# Nanobody substitutions at the surface of a fungal ACB domain

The binder covered a surface of an ACB domain-containing protein from Dothideomycetes, made up of a lysine-rich loop, adjacent helices with nonpolar side chains, and a loop bearing a phenylalanine. All structures and binding outcomes reported here were computed, not measured.

Target sequence: MAPSAEFTKAADDSKKLKQKPNNDELLELYALYKIGNGEDISKVSKPGMFDLTGKAKYNAWQKEVEAGTSAADAQKKYVAKVKELQSKYGSN

Starting binder, a 122-residue nanobody: QVQLVETGGGLVQAGGSLRLSCAASGNSISEYIIGWYRQAPGKQRELVAAITGSDITGYADSVQGRFTISRDNAKNAVYLQMNSLTPEDTAVYFCNARELFEFGGRPPKTYWGQGTQVTVSS

Predicted starting complex, target first:
């Protein structure tokens, strides 16, 4: 599934926020991005016990997969979330 | 950004316990991975334990089951409870805060405390 134009633009826009979103917001974006790009969590190794950044990312991604979010839905949710963050934090 | 101050170090007999505190000022500790590192003389600084804002923890094999990391967001502090201490635990212990994510093409920032000495006598 190729990414939509809106999804691709939102990914670029998420890097241009005037303030860094908090960890929960960034983890949500991460999970939606992985699914929206069609990445398959079953094909990645679980992060090591000491890789806490990797564990946080993997857990967020797994939660969204278990919620049944499709790649198409993830792209739409990603776009909506970036627009929400733009309103909250401002953008360049 | 965040400033970190470690307290609670000291001299203790083997088999004893100590509780280290890492008090943070500035940003909330919940936005960082907070880690305890230690460095013995002539050795590399090594990660001992770490905790995220969502209470995901990790421990070095050498301290698993003896050390417990915890956090208190209201006090903006992280603690290391060290039990069953041995002379091999003797080191300067440092608190570290590391951003979970890079943002805007910038690498995750890290911050260090000044360290607190722990000495375990036989």
């Amino acid at each position: 599934m190729a990414p939509s134009a809106e999804f691709t633009k939102a990914a670029d826009d998420s890097k241009k926020l005037k303030q860094k979103p908090n960890n929960d917001e960034l983890l949500e974006l991460y999970a939606l991005y992985k699914i929206g790009n069609g990445e398959d969590i079953s094909k990645v190794s679980k992060p090591g016990m000491f890789d806490l950044t990797g564990k946080a990312k993997y857990n967020a991604w797994q939660k969204e997969v278990e919620a049944g979010t499709s790649a198409a839905d993830a792209q739409k949710k990603y776009v909506a979330k970036v627009k929400e963050l733009q309103s909250k934090y401002g953008s360049n | 950004q965040v400033q970190l101050v470690e307290t609670g170090g000291g001299l203790v007999q083997a088999g004893g316990s100590l509780r280290l505190s890492c008090a943070a000022s500035g940003n909330s500790i919940s936005e960082y991975i907070i880690g305890w590192y230690r460095q013995a003389p002539g050795k590399q600084r090594e990660l001992v334990a770490a905790i995220t804002g969502s209470d995901i923890t990790g421990y070095a094999d050498s301290v698993q089951g003896r050390f417990t990391i915890s956090r208190d967001n209201a006090k903006n502090a992280v603690y290391l409870q060290m039990n069953s201490l041995t002379p091999e635990d003797t080191a300067v212990y440092f608190c570290n805060a590391r951003e979970l994510f890079e943002f805007g093409g910038r690498p995750p920032k890290t911050y260090w405390g000044q360290g607190t000495q722990v000495t375990v006598s036989s």

Residues are numbered sequentially along each chain, not by an antibody scheme. Initially, the binder's CDR1 met target N22 and N23, its CDR2 lay against target L52, K55 and A56, and its CDR3 reached from the target's L17–P21 loop to the helices. Each design was built on, and compared with, the best one so far, termed the template.

## CDR2 and CDR3 against the helices and lysine-rich loop

Introducing A to K at position 50, I to Y at position 56 and F to E at position 103 greatly decreased the binder's predicted affinity. Binder A50 had grazed target L52, I56 had rested on target K55 and A56, and F103 had covered the target's L17–P21 loop. No reliable complex emerged, and the loss could not be assigned to any one substitution.

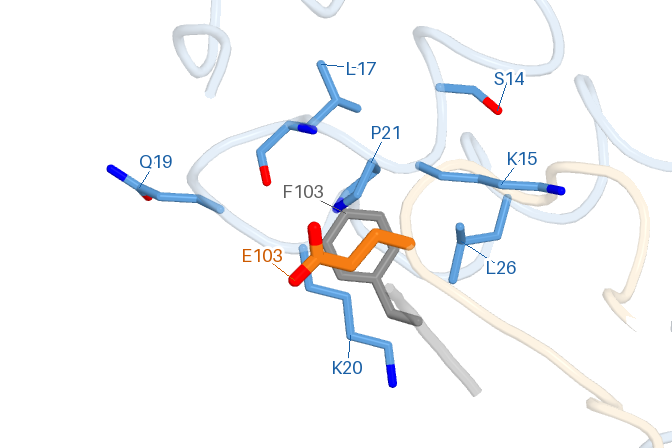
F to E at position 103 near target L17, Q19, K20 and P21, with the old side chain gray, the new one orange and target residues blue. These views use one predicted model apiece and draw its polar contacts as dashes; the discussion ignores those that don't recur across predictions.

Following L to Y at position 100, in CDR3, the binder was predicted to bind more weakly. The leucine had nestled among target N23, L27, T53 and A56, whereas tyrosine met only N23. Binder E31 also lost its contact with target N22 and a hydrogen bond to the N23 backbone, suggesting that the rigid ring fitted poorly and disturbed CDR1.

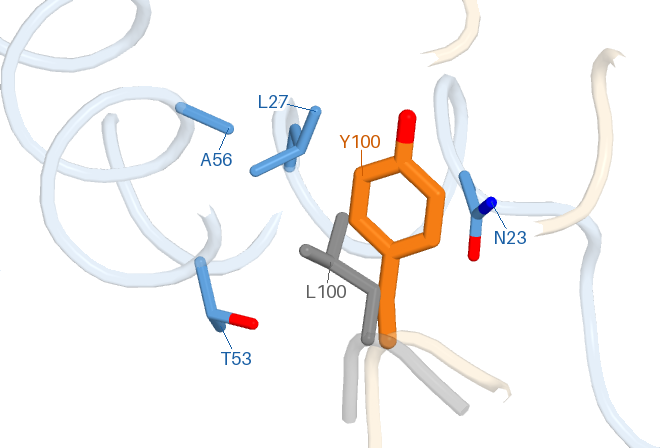
L to Y at position 100, with target N23, L27, T53 and A56.

When I to A at position 56 was introduced, the modelled complex was weaker. Alanine, probably too short, kept none of the isoleucine's contact with target K55 and A56. A new contact between binder A50 and target L52 did not compensate.

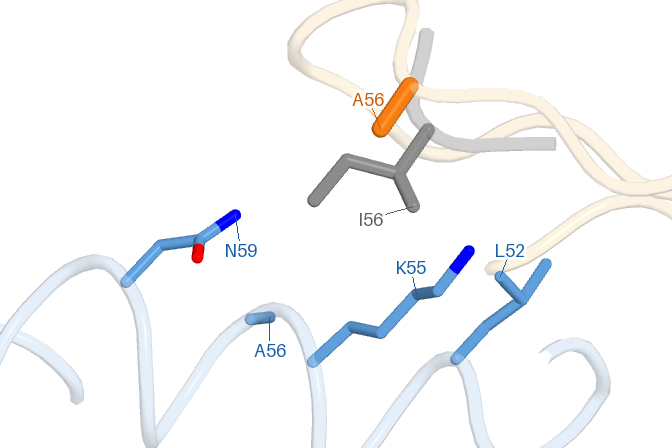
I to A at position 56, with target L52, K55, A56 and N59.

With L to K at position 100, predicted binding went down sharply, and no dependable binding geometry was found. A charge was presumably costly in the partly nonpolar hollow that leucine had filled beside target L27 and A56.

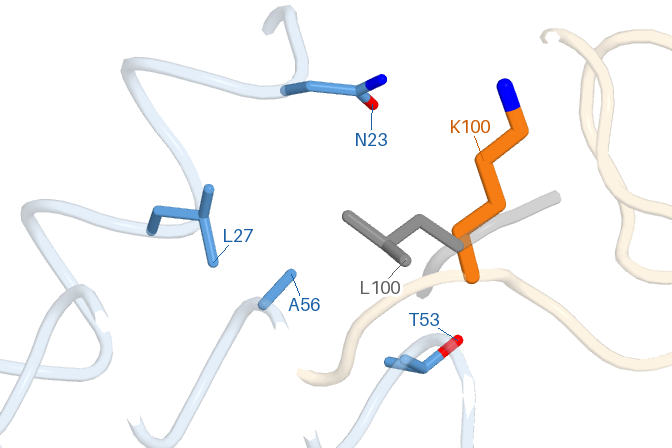
L to K at position 100, with target N23, L27, T53 and A56.

If G to R at position 104 was made, binding was expected to be better. This CDR3 glycine had made no lasting contact, whereas arginine hydrogen-bonded to the backbone of target L17, plausibly adding an anchor on the loop. Binder A50 also settled against target L52, while binder F103 left target P21. This design became the template.

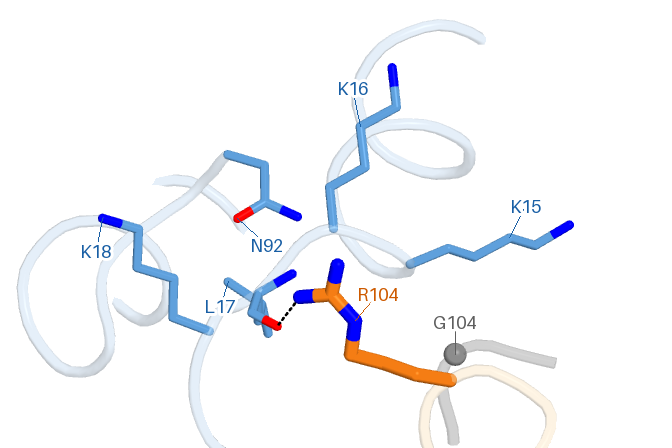
G to R at position 104, with target K15, K16, L17 and K18.

Introducing L to S at position 100 greatly decreased predicted affinity. Serine hydrogen-bonded to target N23 and, through its backbone, to T53, but gave up the leucine's nonpolar contacts. Binder F101 gained contact with both of those residues, while binder I33 and R98 lost target T53. The new polar bonds apparently could not make up for an underfilled hollow.

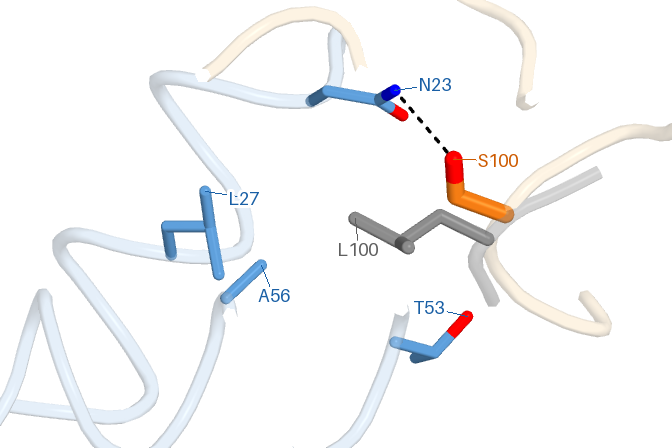
L to S at position 100, with target N23, L27, T53 and A56.

Following L to S at position 100, F to R at position 103 and R to L at position 104, the binder was predicted to bind far more weakly. No trustworthy complex was obtained. The design removed the leucine from the hollow, the ring from target Q19 and K20, and the arginine that bonded to target L17. The serine had already been damaging alone, so the effects of the other two remained unknown.

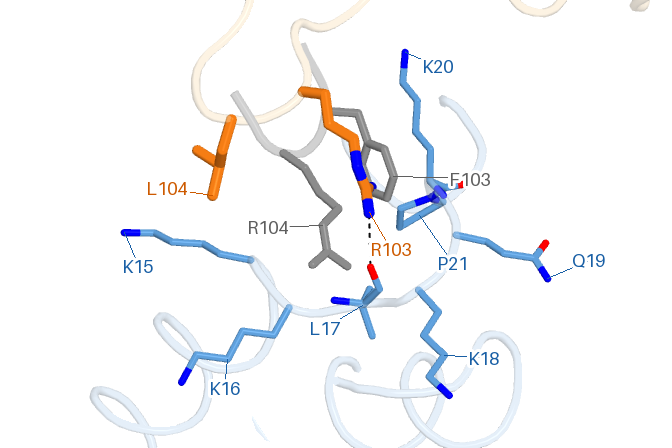
F to R at position 103 and R to L at position 104, with the target's K15–P21 loop.

When E to N at position 31, G to M at position 58 and R to W at position 104 were introduced, the modelled complex was much weaker. N31 preserved the glutamate's contacts with target N22 and N23. M58 pressed on target F50 and L52, which glycine had only skimmed, and W104 kept the bond to target L17 while adding K18 and Q19. However, binder L47, T52 and I56 lost target F50, L52 and A56, respectively. Added bulk may have displaced that side of the binder, although no substitution was isolated.

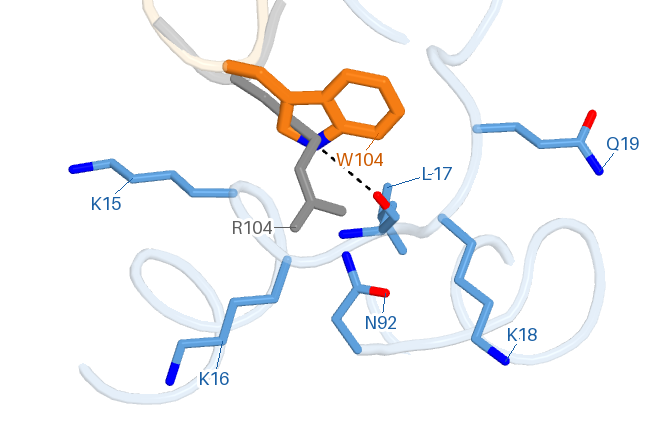
R to W at position 104, with target K16, L17, K18 and Q19.

With F to M at position 103, predicted binding went down steeply. Phenylalanine had lain across target Q19 and K20, but methionine retained only K20. Elsewhere, binder A50 lost target L52 and binder A60 gained target F50. A flat ring probably covered this loop better than a flexible chain.

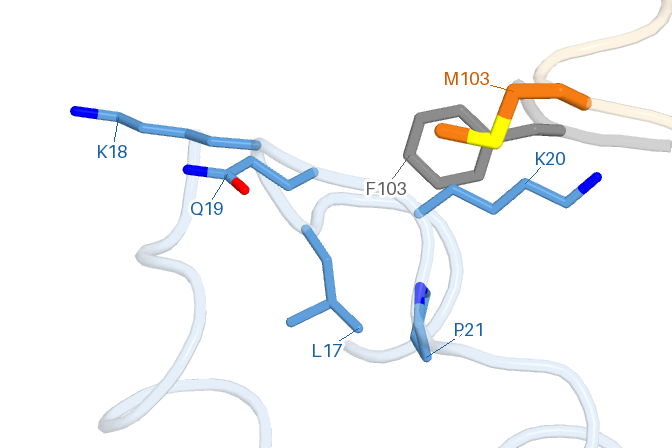
F to M at position 103, with target K18, Q19, K20 and P21.

## The rim of the interface and the helical hollow

If D to G at position 55 was made, binding was predicted to be better. Neither residue at this CDR2 position held a contact, so the effect was probably indirect, perhaps through greater backbone freedom. Binder L100 gained a backbone hydrogen bond to target T53 but left L27, binder F101 gained target N23, and binder I33 and R98 lost target T53. The design was carried forward as the template.

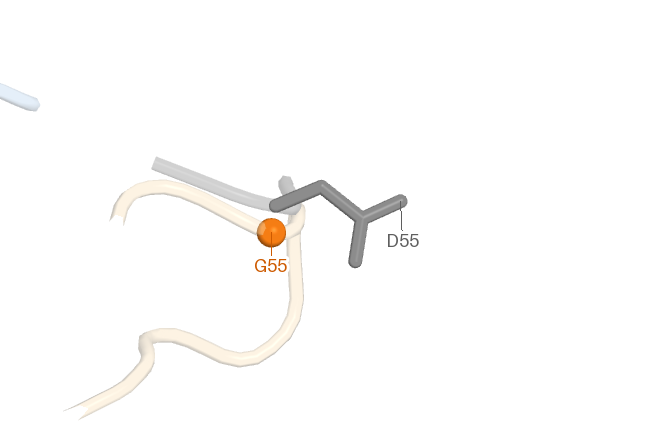
D to G at position 55, with no target residue near enough to draw.

Introducing I to V at position 34 left predicted affinity essentially unchanged. Neither side chain at this CDR1 position engaged the target, and the template kept its isoleucine.

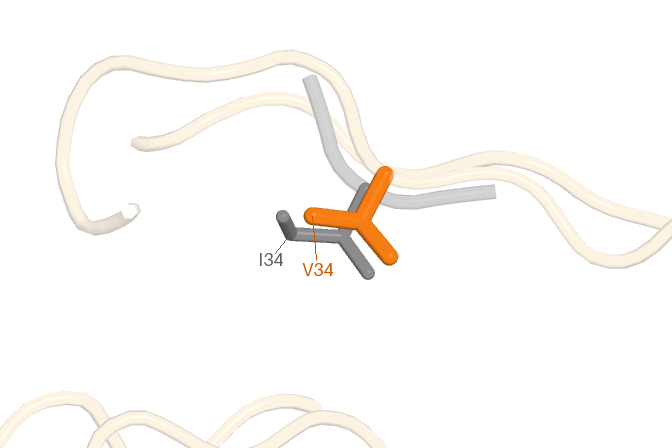
I to V at position 34, with no target residue within drawing range.

Following L to Y at position 100 on the current template, the binder was again predicted to bind more weakly. Tyrosine met target N23 and A56 but lost the leucine's side-chain contact and backbone hydrogen bond with T53. Binder I33 regained target T53, while binder E31 lost some contact with target N23. As before, the ring appeared to unsettle its neighbors.

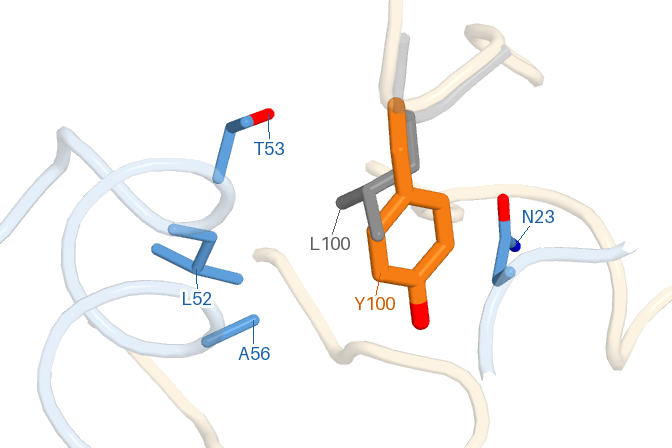
L to Y at position 100, with target N23, L52, T53 and A56.

When E to S at position 102 was introduced, the modelled complex was about as tight as before. Both residues merely brushed target K20, suggesting that this CDR3 charge contributed little. The substitution was not retained.

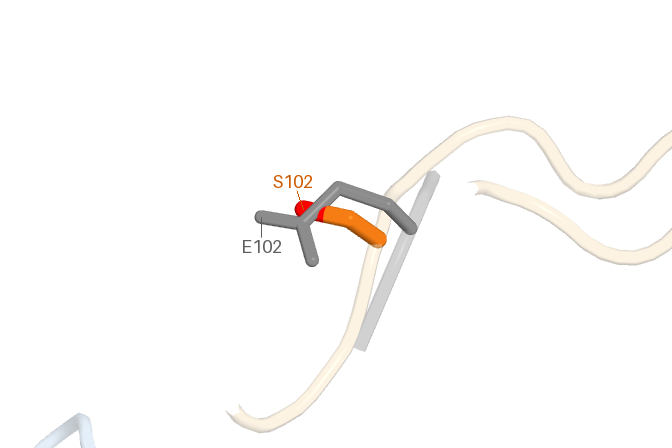
E to S at position 102, with no target residue close enough to show.

With E to R at position 31, L to F at position 100 and F to L at position 101, predicted binding went down heavily. Binder E31 had hydrogen-bonded to target N23, L100 had filled the adjacent hollow, and F101 had lain against target N23, L26, L27 and K57. No credible complex remained from which to read new contacts or separate the three effects.

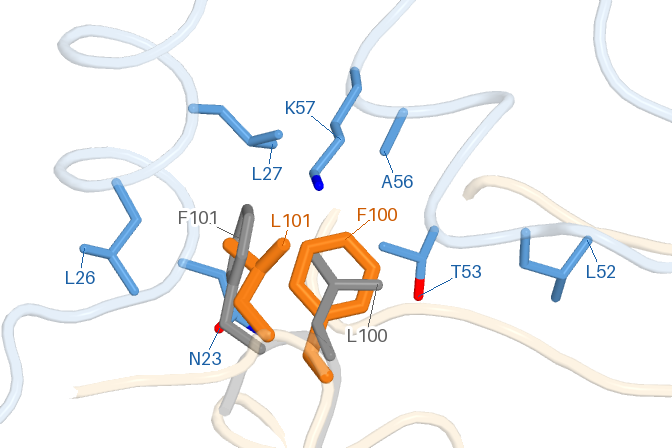
L to F at position 100 and F to L at position 101, with target N23, L26, L27, T53, A56 and K57.

## CDR1, CDR2 and CDR3 around target N23 and K55

If S to I at position 30 was made, binding was expected to be comparable. The CDR1 serine had no persistent contact, and isoleucine only just reached target N23. The template was unchanged.

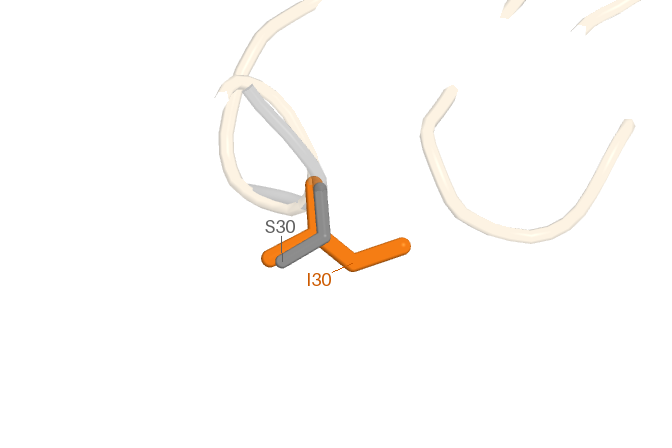
S to I at position 30, with no target residue near enough to draw.

Introducing T to L at position 57 made little difference to predicted affinity, and it was not kept. Both residues at this CDR2 position hydrogen-bonded to target K55 through the binder's backbone, which probably explained the indifference to the side chain.

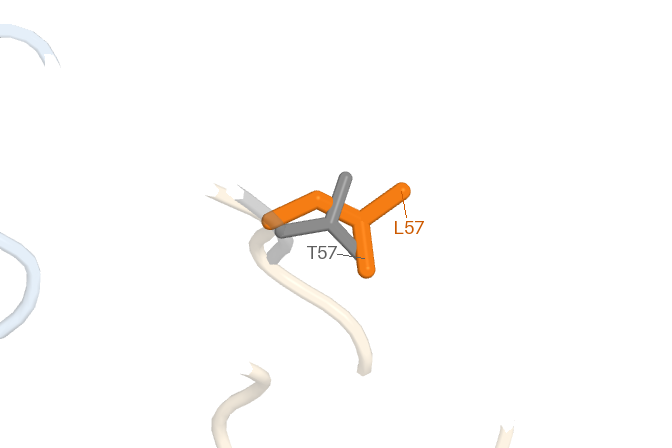
T to L at position 57, with no target residue within drawing range.

Following E to L at position 31, the binder was predicted to bind much more weakly. Leucine kept the contact with target N22 and its own backbone bond to N23, but could not reproduce the glutamate's side-chain bond to the N23 backbone. Binder L100 also lost its bond to target T53, binder F101 left target N23, and binder I56 shifted from target A56 to N59. The acidic side chain had probably helped hold the surrounding loops in place.

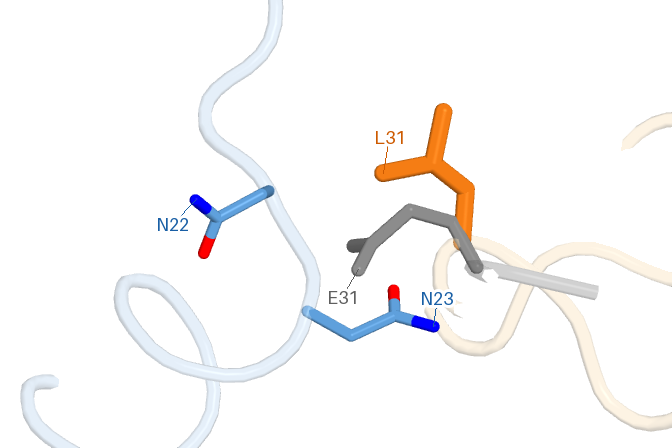
E to L at position 31, with target N22 and N23.

When S to I at position 30, L to M at position 100 and T to S at position 110 were introduced, the modelled complex was tighter. Methionine met target N23, T53 and A56 as leucine had, though without the backbone bond to T53. Positions 30 and 110 made no lasting contact before or after, and binder R106 came near the like-charged target K20. These contacts did not explain the gain, and no single substitution could be credited. All three entered the template.

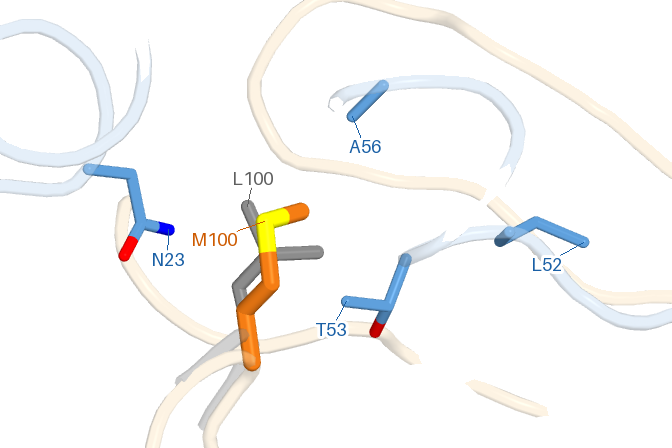
L to M at position 100, with target N23, L52, T53 and A56.

With E to K at position 31, T to W at position 52 and I to V at position 56, predicted binding went down markedly. Binder K31 kept only its backbone bond to target N23. Binder W52 extended from target L52, which threonine had also touched, to K55 and A56, which the shortened V56 no longer reached. The salt bridge from binder E99 to target K20 and the bond from binder T57 to target K55 disappeared. The pattern suggested a shifted interface, but the individual effects were unresolved.

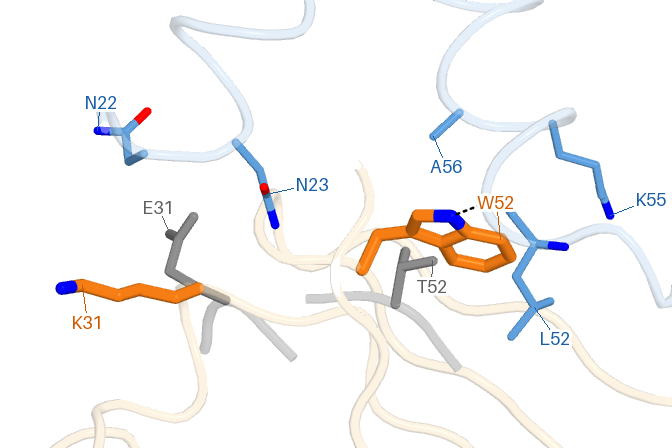
E to K at position 31 and T to W at position 52, with target N22, N23, L52, K55 and A56.

## The assembled interface

The best design carried S to I at position 30, D to G at position 55, L to M at position 100, G to R at position 104 and T to S at position 110. Its interface was confidently modelled, and it was predicted to bind far better than the starting nanobody.

Final sequence: QVQLVETGGGLVQAGGSLRLSCAASGNSIIEYIIGWYRQAPGKQRELVAAITGSGITGYADSVQGRFTISRDNAKNAVYLQMNSLTPEDTAVYFCNAREMFEFRGRPPKSYWGQGTQVTVSS

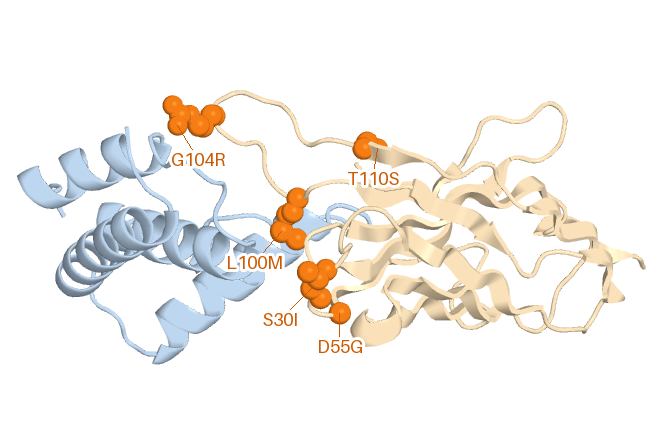
The whole final complex, with the target pale blue, the binder pale orange and side chains that differ from the start as orange spheres.

The predictions favored a medium-sized, nonaromatic, hydrophobic side chain at binder position 100, either leucine or methionine, in the hollow beside target N23, T53 and A56. Tyrosine, lysine and serine were all disfavored there. They also favored glutamate over leucine at position 31 for hydrogen bonding to target N23, and isoleucine over alanine at position 56 against target K55 and A56. Along the target's lysine-rich loop, the preferred binder residues were phenylalanine at 103 and arginine at 104, the latter reaching the L17 backbone.

Binder F101 against target L26, L27 and K57, and binder E99 paired with target K20, persisted from start to finish, although neither was tested alone. At the rim, glycine was favored at binder position 55, while positions 30, 34, 57 and 102 tolerated the substitutions tried. Overall, the predictions favored preserving the central contacts and avoiding extra bulk or new hydrogen bonds gained at their expense.